# Minibinder design against tropomyosin

Target, tropomyosin: MINIYACLYFSKIVELEEELRVVGNNLKSLEVSEEKALQREDSYEEHIRQLSQRLKEAETRAEFAERSVQKLQKEVDRLEGEQNLFPGSVIFSFPLITNAYNQCMCTLRLIFD

Starting binder: SKRELAERLIGIFRRIIAIYERSIEAQREAGSPSSPRIIALLREQLGQQREILRELEEPLRELP

Predicted complex (target, then binder):
Amino acid sequence: MINIYACLYFSKIVELEEELRVVGNNLKSLEVSEEKALQREDSYEEHIRQLSQRLKEAETRAEFAERSVQKLQKEVDRLEGEQNLFPGSVIFSFPLITNAYNQCMCTLRLIFD
Amino acid sequence: SKRELAERLIGIFRRIIAIYERSIEAQREAGSPSSPRIIALLREQLGQQREILRELEEPLRELP
């Protein structure tokens, strides 16, 4: 009678020890999975920062190109008006035409980069 | 968009070329002692503007 109860308790102890070992292994596996997920999250955050920087730089280039084209258009409008009012005033057109050329070269670099 | 910006620039450069062409014609009609030198400078600048226009037009054919 007593030997039967002792056998049952020892059998239960062995069973519980095995369950603790399995739970412990599962816990370690989950900890590894969590660590890998955190590493991936850090990698994604770095990529987002890099893409955000590239977007901001592209927006800056687009804004500069737009302003450069508007400035060129205004200069050409003025030169055309000058020519219409004073057809022989070609000397007054030289510096402004050179300015328009320099602005266009700057804008070209923005378009084709 | 790049296409829209390039088309605006092409329009601007065609107007610049027209300004140089009118300036050259005005110098021919004036016939002053300085006209040959001024015309030579204008023709040099006109050639540069025409080259820029070609550079703008060529890539535009490749844009969507």

Every structure and binding outcome here is computed, and none is measured.

## Round 1: Arg22→Leu + Gln49→Lys

With Arg22→Leu + Gln49→Lys in place, the binder is predicted to engage the target less well than its parent, the starting design. Leu22 touches the target's Gln83 but cannot hydrogen-bond to it as arginine does, and binder Ile19 loses its backbone hydrogen bond there too. These losses may outweigh new contacts from Lys49 to target Tyr101 and from Ile19 to target Val90. The parent stays.

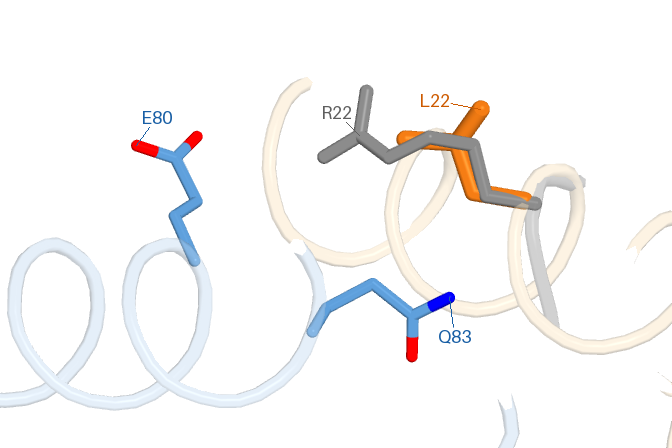
Arg22→Leu beside target Glu80 and Gln83, with the old side chain gray, the new one orange and target residues blue. Throughout, dashed lines are the polar contacts of just the one model drawn; the text goes by what most predictions agree on, which may be fewer bonds.

## Round 2: Arg8→Ile + Arg15→Asn + Arg22→Asn

Carrying these mutations, the binder is expected to attach far less firmly, and they are dropped. No reliable pose emerges. In the parent, Arg8 forms a salt bridge with the target's Glu66, Arg15 bridges to its Asp77 and Glu80, and Arg22 hydrogen-bonds to its Gln83. Short, neutral replacements probably lack the charge and reach this acidic stretch calls for.

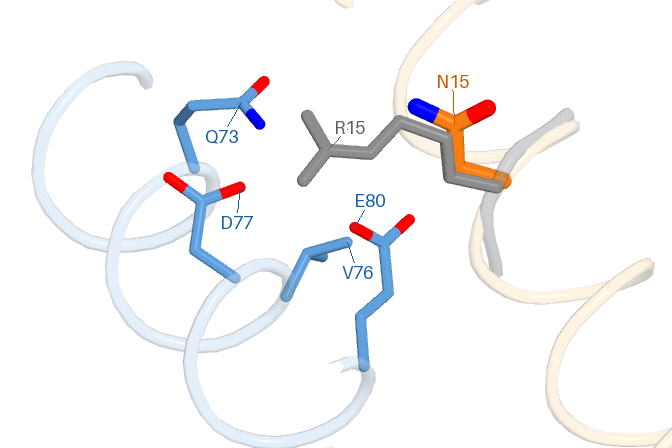
Arg15→Asn with target Gln73, Val76, Asp77 and Glu80.

## Round 3: Arg22→Lys + Leu41→Glu

This variant is predicted to associate about as readily as the parent, which is retained. Lys22 rests against the target's Gln83 without arginine's hydrogen bond, so a long, positive side chain may be enough here. Binder position 41 makes no lasting target contact as either leucine or glutamate.

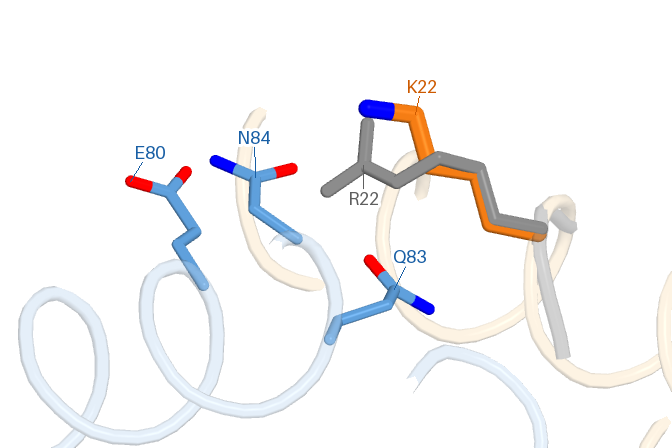
Arg22→Lys with target Glu80, Gln83 and Asn84.

## Round 4: Ser23→Ala + Gln49→Arg + Ile52→Thr

With these mutations, modelled engagement roughly matches the parent's, and they are not kept. Ala23 gives up serine's hydrogen bond to target Gln83. On the binder's second helix, Arg49 reaches the target's Tyr101, while Thr52 replaces a nonpolar contact with that tyrosine by a hydrogen bond and also meets target Met105. Gains and losses plausibly cancel.

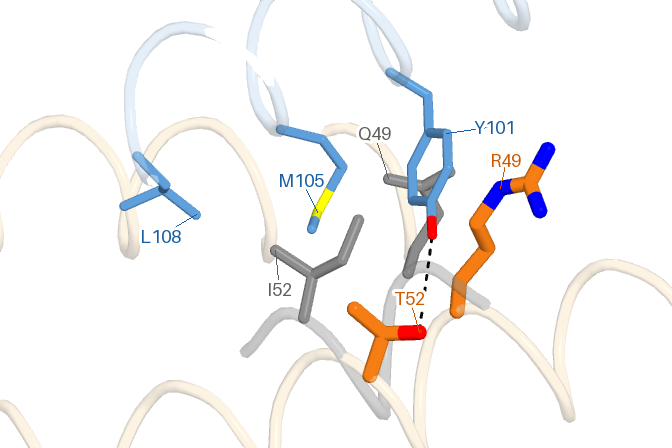
Ile52→Thr and Gln49→Arg with target Tyr101, Met105 and Leu108.

## Round 5: Ile19→Leu + Ser23→Met + Pro59→Lys

The binder carrying these mutations is predicted to attach more firmly and becomes the parent. Met23 trades serine's hydrogen bond to target Gln83 for a hydrophobic patch formed by the target's Val90, Phe94 and Ile97. Leu19 keeps isoleucine's contacts and adds target Ile97. Lys59 lies against target Phe112, which proline only grazes.

Binder Phe13 also gains target Met105, and Ile16 gains target Ala100 and Tyr101, though Ile52 leaves that tyrosine. Broader burial of nonpolar surface is a likely explanation, but no single mutation can take the credit.

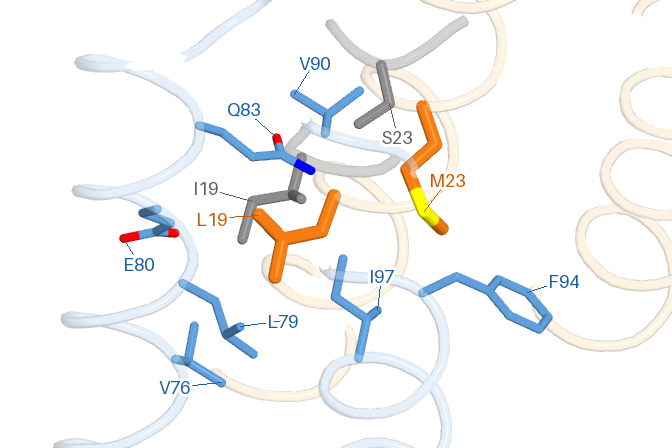
Ile19→Leu and Ser23→Met with target Leu79, Gln83, Val90, Phe94 and Ile97.

## Round 6: Arg8→Met + Phe13→Tyr + Gln49→Lys

This variant is expected to associate far less readily, so the parent stands. The model cannot place it with confidence. Met8 cannot form arginine's salt bridge to target Glu66, and Tyr13 adds a hydroxyl where phenylalanine nestles among the target's Tyr101, Cys104 and Met105. Either could be costly. The part played by Lys49, near target Tyr101, is unresolved.

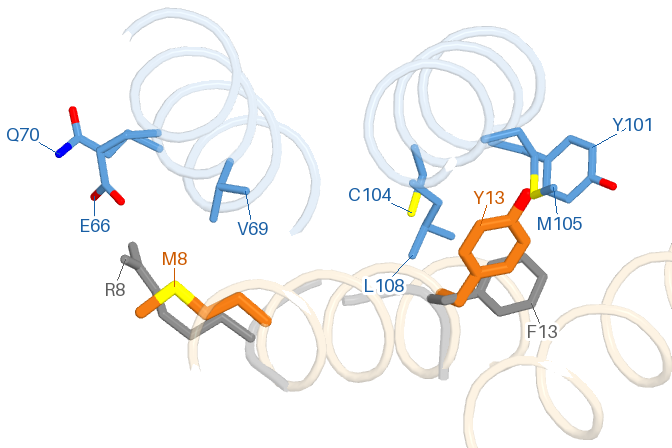
Arg8→Met and Phe13→Tyr, overlaid on the parent's pose, with target Glu66, Val69, Tyr101, Cys104 and Met105.

## Round 7: Leu19→Phe + Leu60→Ile

With this pair in place, predicted engagement is much worse, and the pair is discarded. Phe19 touches the same target residues as leucine (Leu79, Glu80, Gln83 and Ile97) but loses the backbone hydrogen bond to Gln83. Binder Ile16 also parts from target Cys104, suggesting that the bulky ring disturbs how the first helix sits. Ile60 loses only a faint contact with target Phe112.

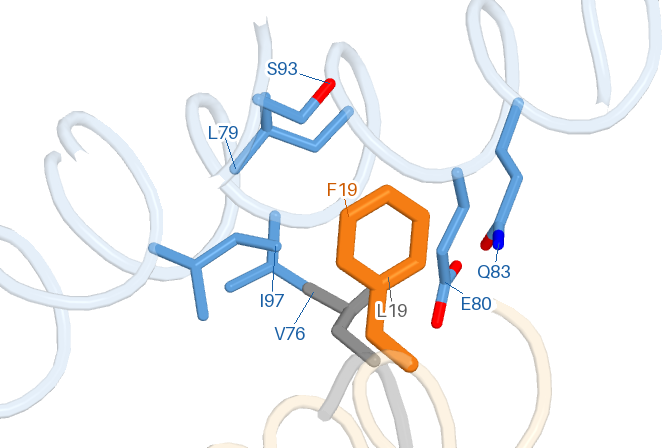
Leu19→Phe with target Leu79, Glu80, Gln83 and Ile97.

## Round 8: Leu5→Tyr + Leu60→Phe

Carrying these aromatic residues, the binder is predicted to attach much less firmly, and the parent remains. Tyr5 keeps the target's Ala65, Val69 and Ile111 and exchanges its Glu66 for Leu108. Phe60 makes no lasting contact. Binder Leu9, Phe13 and Ile16 lose target Val69, Met105 and Ala100 respectively, while Ala26 and Gln27 reach a target loop. The larger side chain at position 5 may tilt the helix and loosen its central packing.

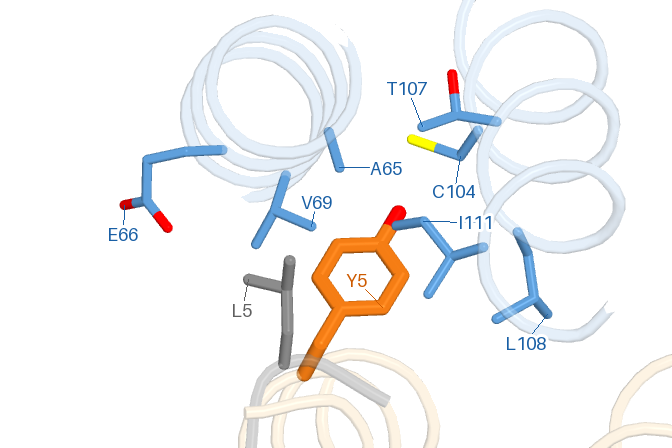
Leu5→Tyr with target Ala65, Glu66, Val69, Leu108 and Ile111.

## Round 9: Ala6→Glu + Leu9→Ala

This variant associates far less readily in the prediction and is set aside. Leu9 fills a space between the target's Val69, Cys104, Thr107 and Leu108, none of which alanine holds. The binder shifts, and its Phe13 and Ile16 lose contacts as well. Glu6 still touches target Phe112, so the emptied space is the likelier cause, although a charge beside that ring may contribute.

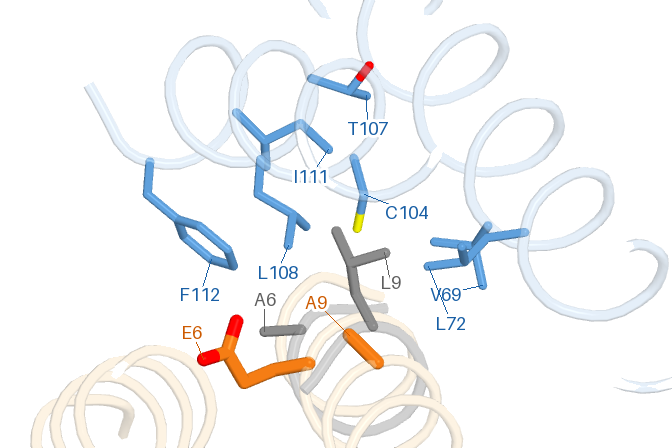
Leu9→Ala and Ala6→Glu with target Val69, Cys104, Thr107, Leu108 and Phe112.

## Round 10: Leu5→Ile + Leu9→Phe + Ile52→Leu

With these mutations, computed engagement falls far below the parent's, and none is kept. Phe9 extends leucine's contacts to the target's Ser68, Leu72 and Ile111, while Ile5 loses its Glu66 and Val69. Leu52 still meets target Met105. Elsewhere, binder Ile16 leaves target Cys104 and Tyr20 loses a hydrogen bond to target Thr98. Phenylalanine may overfill the site, gaining contacts locally at the expense of the fit farther along.

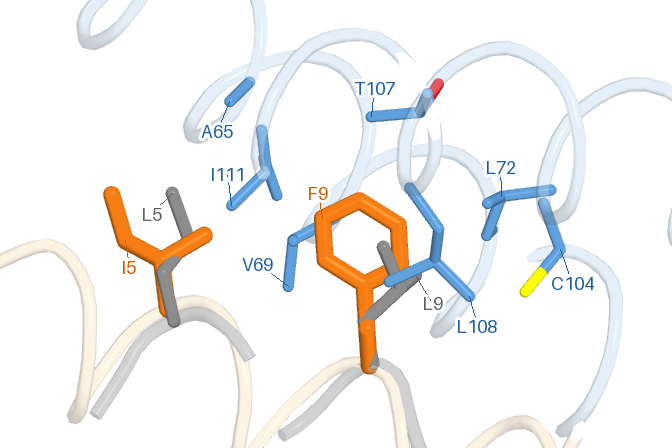
Leu9→Phe and Leu5→Ile with target Ala65, Val69, Leu72, Cys104 and Ile111.

## Round 11: Leu5→Asn + Arg15→Trp + Ile16→Phe

The binder is expected to attach far less firmly with these mutations, leaving the parent in place. Its position is too uncertain to read contacts from. Asn5 puts a polar group by the target's Val69 and Ile111, and Trp15 removes the charge that pairs with its Asp77 and Glu80. Phe16 may crowd the site that isoleucine occupies among target Val76, Ala100, Tyr101 and Cys104.

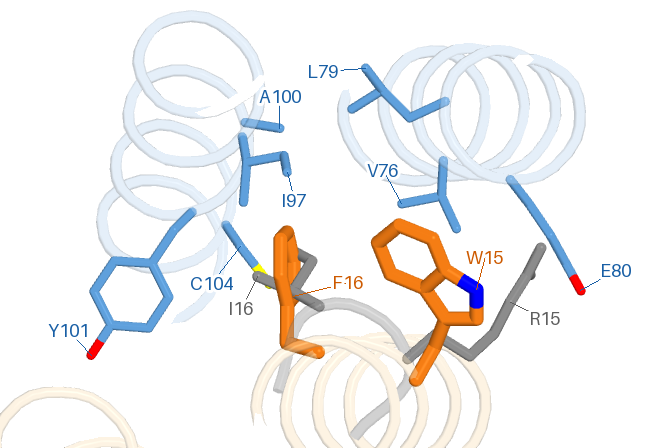
Ile16→Phe and Arg15→Trp with target Val76, Glu80, Ala100, Tyr101 and Cys104.

## Round 12: Ala6→Val + Arg22→Glu + Leu60→Ile

This variant is predicted to associate much less readily and is dropped. It has no dependable pose. The parent's Arg22 hydrogen-bonds to the target's Gln83 and Asn84, and glutamate puts a shorter, negative side chain near its Glu80, possibly causing repulsion. Val6 and Ile60 both add branching close to the backbone near target Phe112, with effects that cannot be separated.

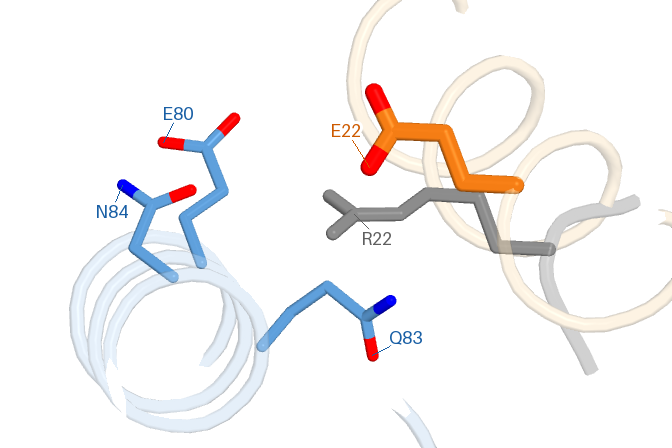
Arg22→Glu with target Glu80, Gln83 and Asn84.

## Round 13: Gln45→Glu + Gln49→Lys

With this pair in place, the target is predicted to be engaged better, and the variant becomes the parent. The contacts do not readily explain the gain. Lys49 lies against target Tyr101 as glutamine does, and Glu45 loses a marginal contact with it. Binder Phe13 gains target Leu108, while Ala6, Leu9 and Leu56 shed contacts.

Glu45 and Lys49 are one helical turn apart, so their opposite charges might steady the second helix. Lys49 also appears without Glu45 in rounds 1 and 6, whose predictions worsen, but other mutations obscure its effect there.

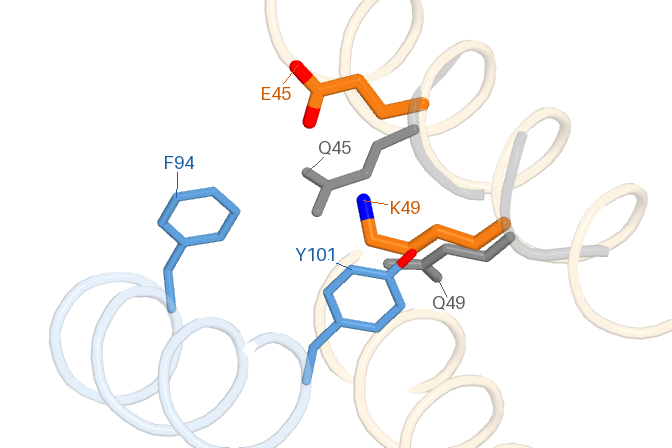
Gln49→Lys and Gln45→Glu with target Phe94 and Tyr101.

## Round 14: Ile12→Asn + Leu19→Ile

Carrying this pair, the binder attaches far less firmly in the model, and the parent is kept. Asn12 retains the target's Gln73 but loses its hydrophobic Leu72, and binder Arg8 loses the salt bridge to target Glu66. Ile19 preserves leucine's contacts, including the backbone hydrogen bond, which points to the polar residue at position 12 as the more probable cause.

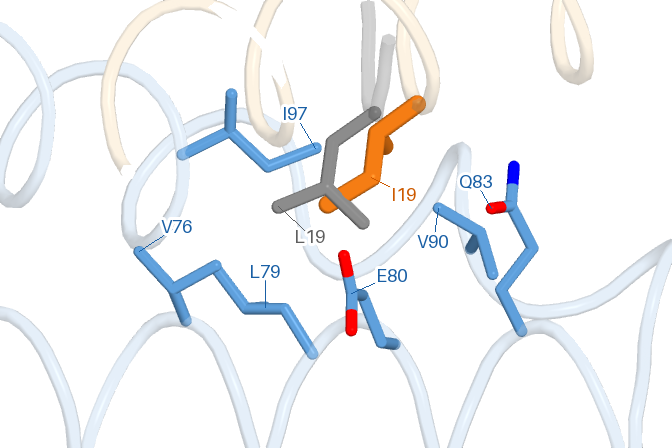
Leu19→Ile with target Leu79, Glu80, Gln83 and Ile97.

## Round 15: Leu19→Phe + Tyr20→His + Ala26→Met

This variant is expected to associate less readily and is not carried forward. Tyr20 lies against the target's Phe94 and Ile97 and hydrogen-bonds to its Thr98, whereas the smaller histidine only brushes Phe94. As in round 7, Phe19 lacks the backbone hydrogen bond to target Gln83, and binder Ile16 loses target Cys104. A new contact between Met26 and target Val90 apparently does not compensate.

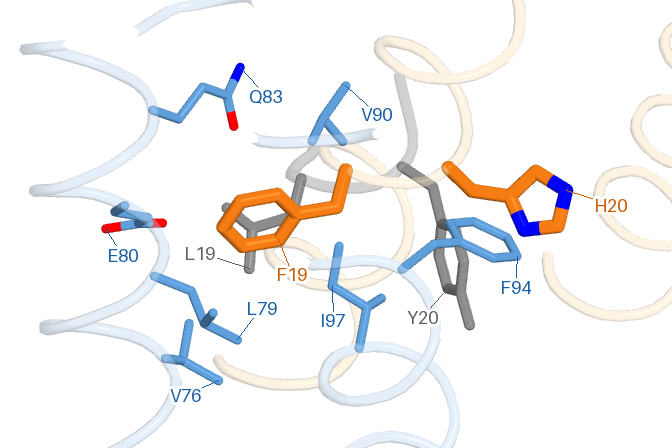
Leu19→Phe and Tyr20→His with target Leu79, Gln83, Phe94 and Ile97.

## Round 16: Ile16→Phe + Leu19→Asn + Arg22→Gln

With these mutations, predicted engagement is far poorer, so the parent stays. No trustworthy complex results. Phe16 may again be too large for the space by target Ala100 and Cys104. Asn19 brings a polar amide to the target's nonpolar Leu79 and Ile97, and Gln22 gives up arginine's length and charge beside its Gln83 and Asn84.

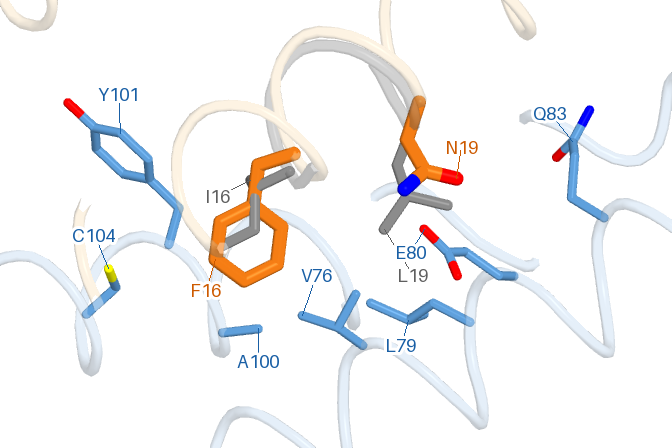
Ile16→Phe and Leu19→Asn with target Val76, Leu79, Gln83, Ala100 and Cys104.

## Round 17: Arg15→Asn + Leu63→Lys

The binder carrying this pair is predicted to attach much less firmly, and both mutations are discarded. Its placement is uncertain. Asn15 cannot replace the salt bridges to target Asp77 and Glu80, and Lys63 puts a charge where the binder's tail covers target Phe112. Every variant lacking Arg15 fails to find a reliable pose, suggesting that it anchors the binder, though it is never mutated alone.

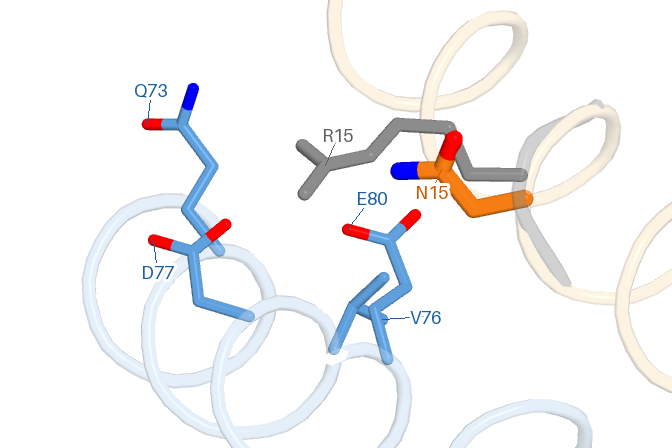
Arg15→Asn, overlaid on the parent's pose, with target Gln73, Val76, Asp77 and Glu80.

## Round 18: Arg8→Tyr + Lys49→Ala + Leu56→Gln

This variant is expected to associate far less readily, and the parent is retained. Tyr8 only skims the target's Val69 and Gln73, losing arginine's salt bridge to its Glu66 and hydrogen bond to Gln73. Ala49 and Gln56 still touch target Tyr101 and Phe112 respectively. The lost arginine is the leading suspect, consistent with rounds 2 and 6, though the other mutations may add to the cost.

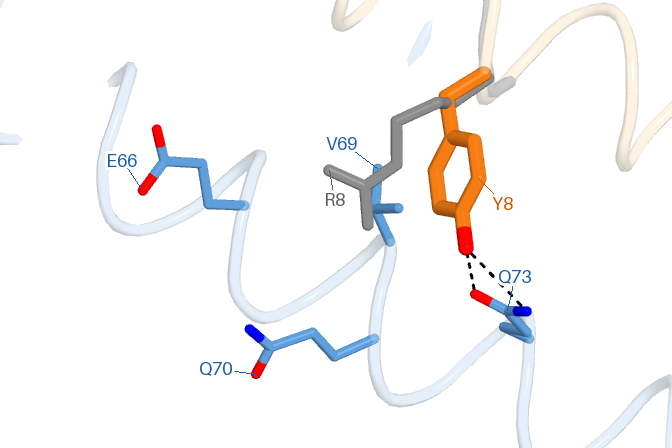
Arg8→Tyr with target Glu66, Val69, Gln70 and Gln73.

## The final design

The best design comes from round 13 and carries Ile19→Leu + Ser23→Met + Gln45→Glu + Gln49→Lys + Pro59→Lys. It is predicted to bind far better than the starting design, and its interface is modelled with confidence.

Final binder: SKRELAERLIGIFRRIIALYERMIEAQREAGSPSSPRIIALLREELGQKREILRELEEKLRELP

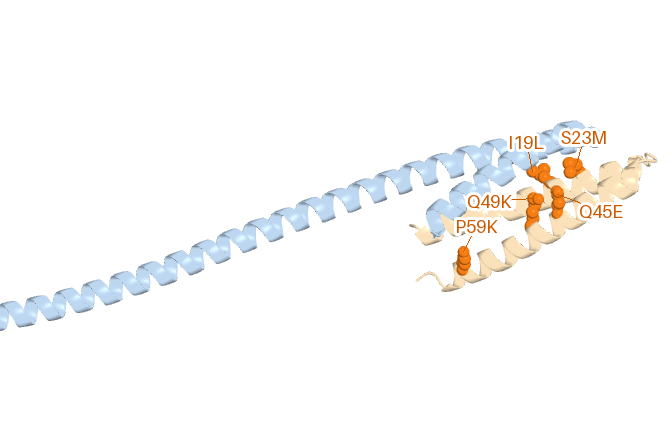
The final complex, with the target pale blue, the binder pale orange and side chains that differ from the start as orange spheres.

## What tropomyosin wants from a binder

The predictions favor a first helix with a closely fitted hydrophobic face: leucine at binder positions 5 and 9, isoleucine at 12 and 16, phenylalanine at 13 and leucine at 19. Beyond these, Tyr20 supplies a ring and hydrogen bonds to target Thr98, and Met23 reaches the target's Val90 and Phe94.

Along the edge, they favor long, positive side chains: Arg8 for the target's Glu66, Arg15 for its Asp77 and Glu80, and Arg22 for its Gln83 and Asn84, where lysine also appears tolerated. The second helix and tail add support, with Lys49 against target Tyr101, Ile52 against target Met105, and Leu56, Lys59 and Leu63 around target Phe112.

The mutations to avoid appear to be those that neutralize Arg8 or Arg15, make position 22 acidic, shrink Leu9 or Tyr20, put polar residues on the hydrophobic face, or place aromatic rings at positions 5, 9, 16 or 19. Each of these preferences is inferred from mutations made in combination.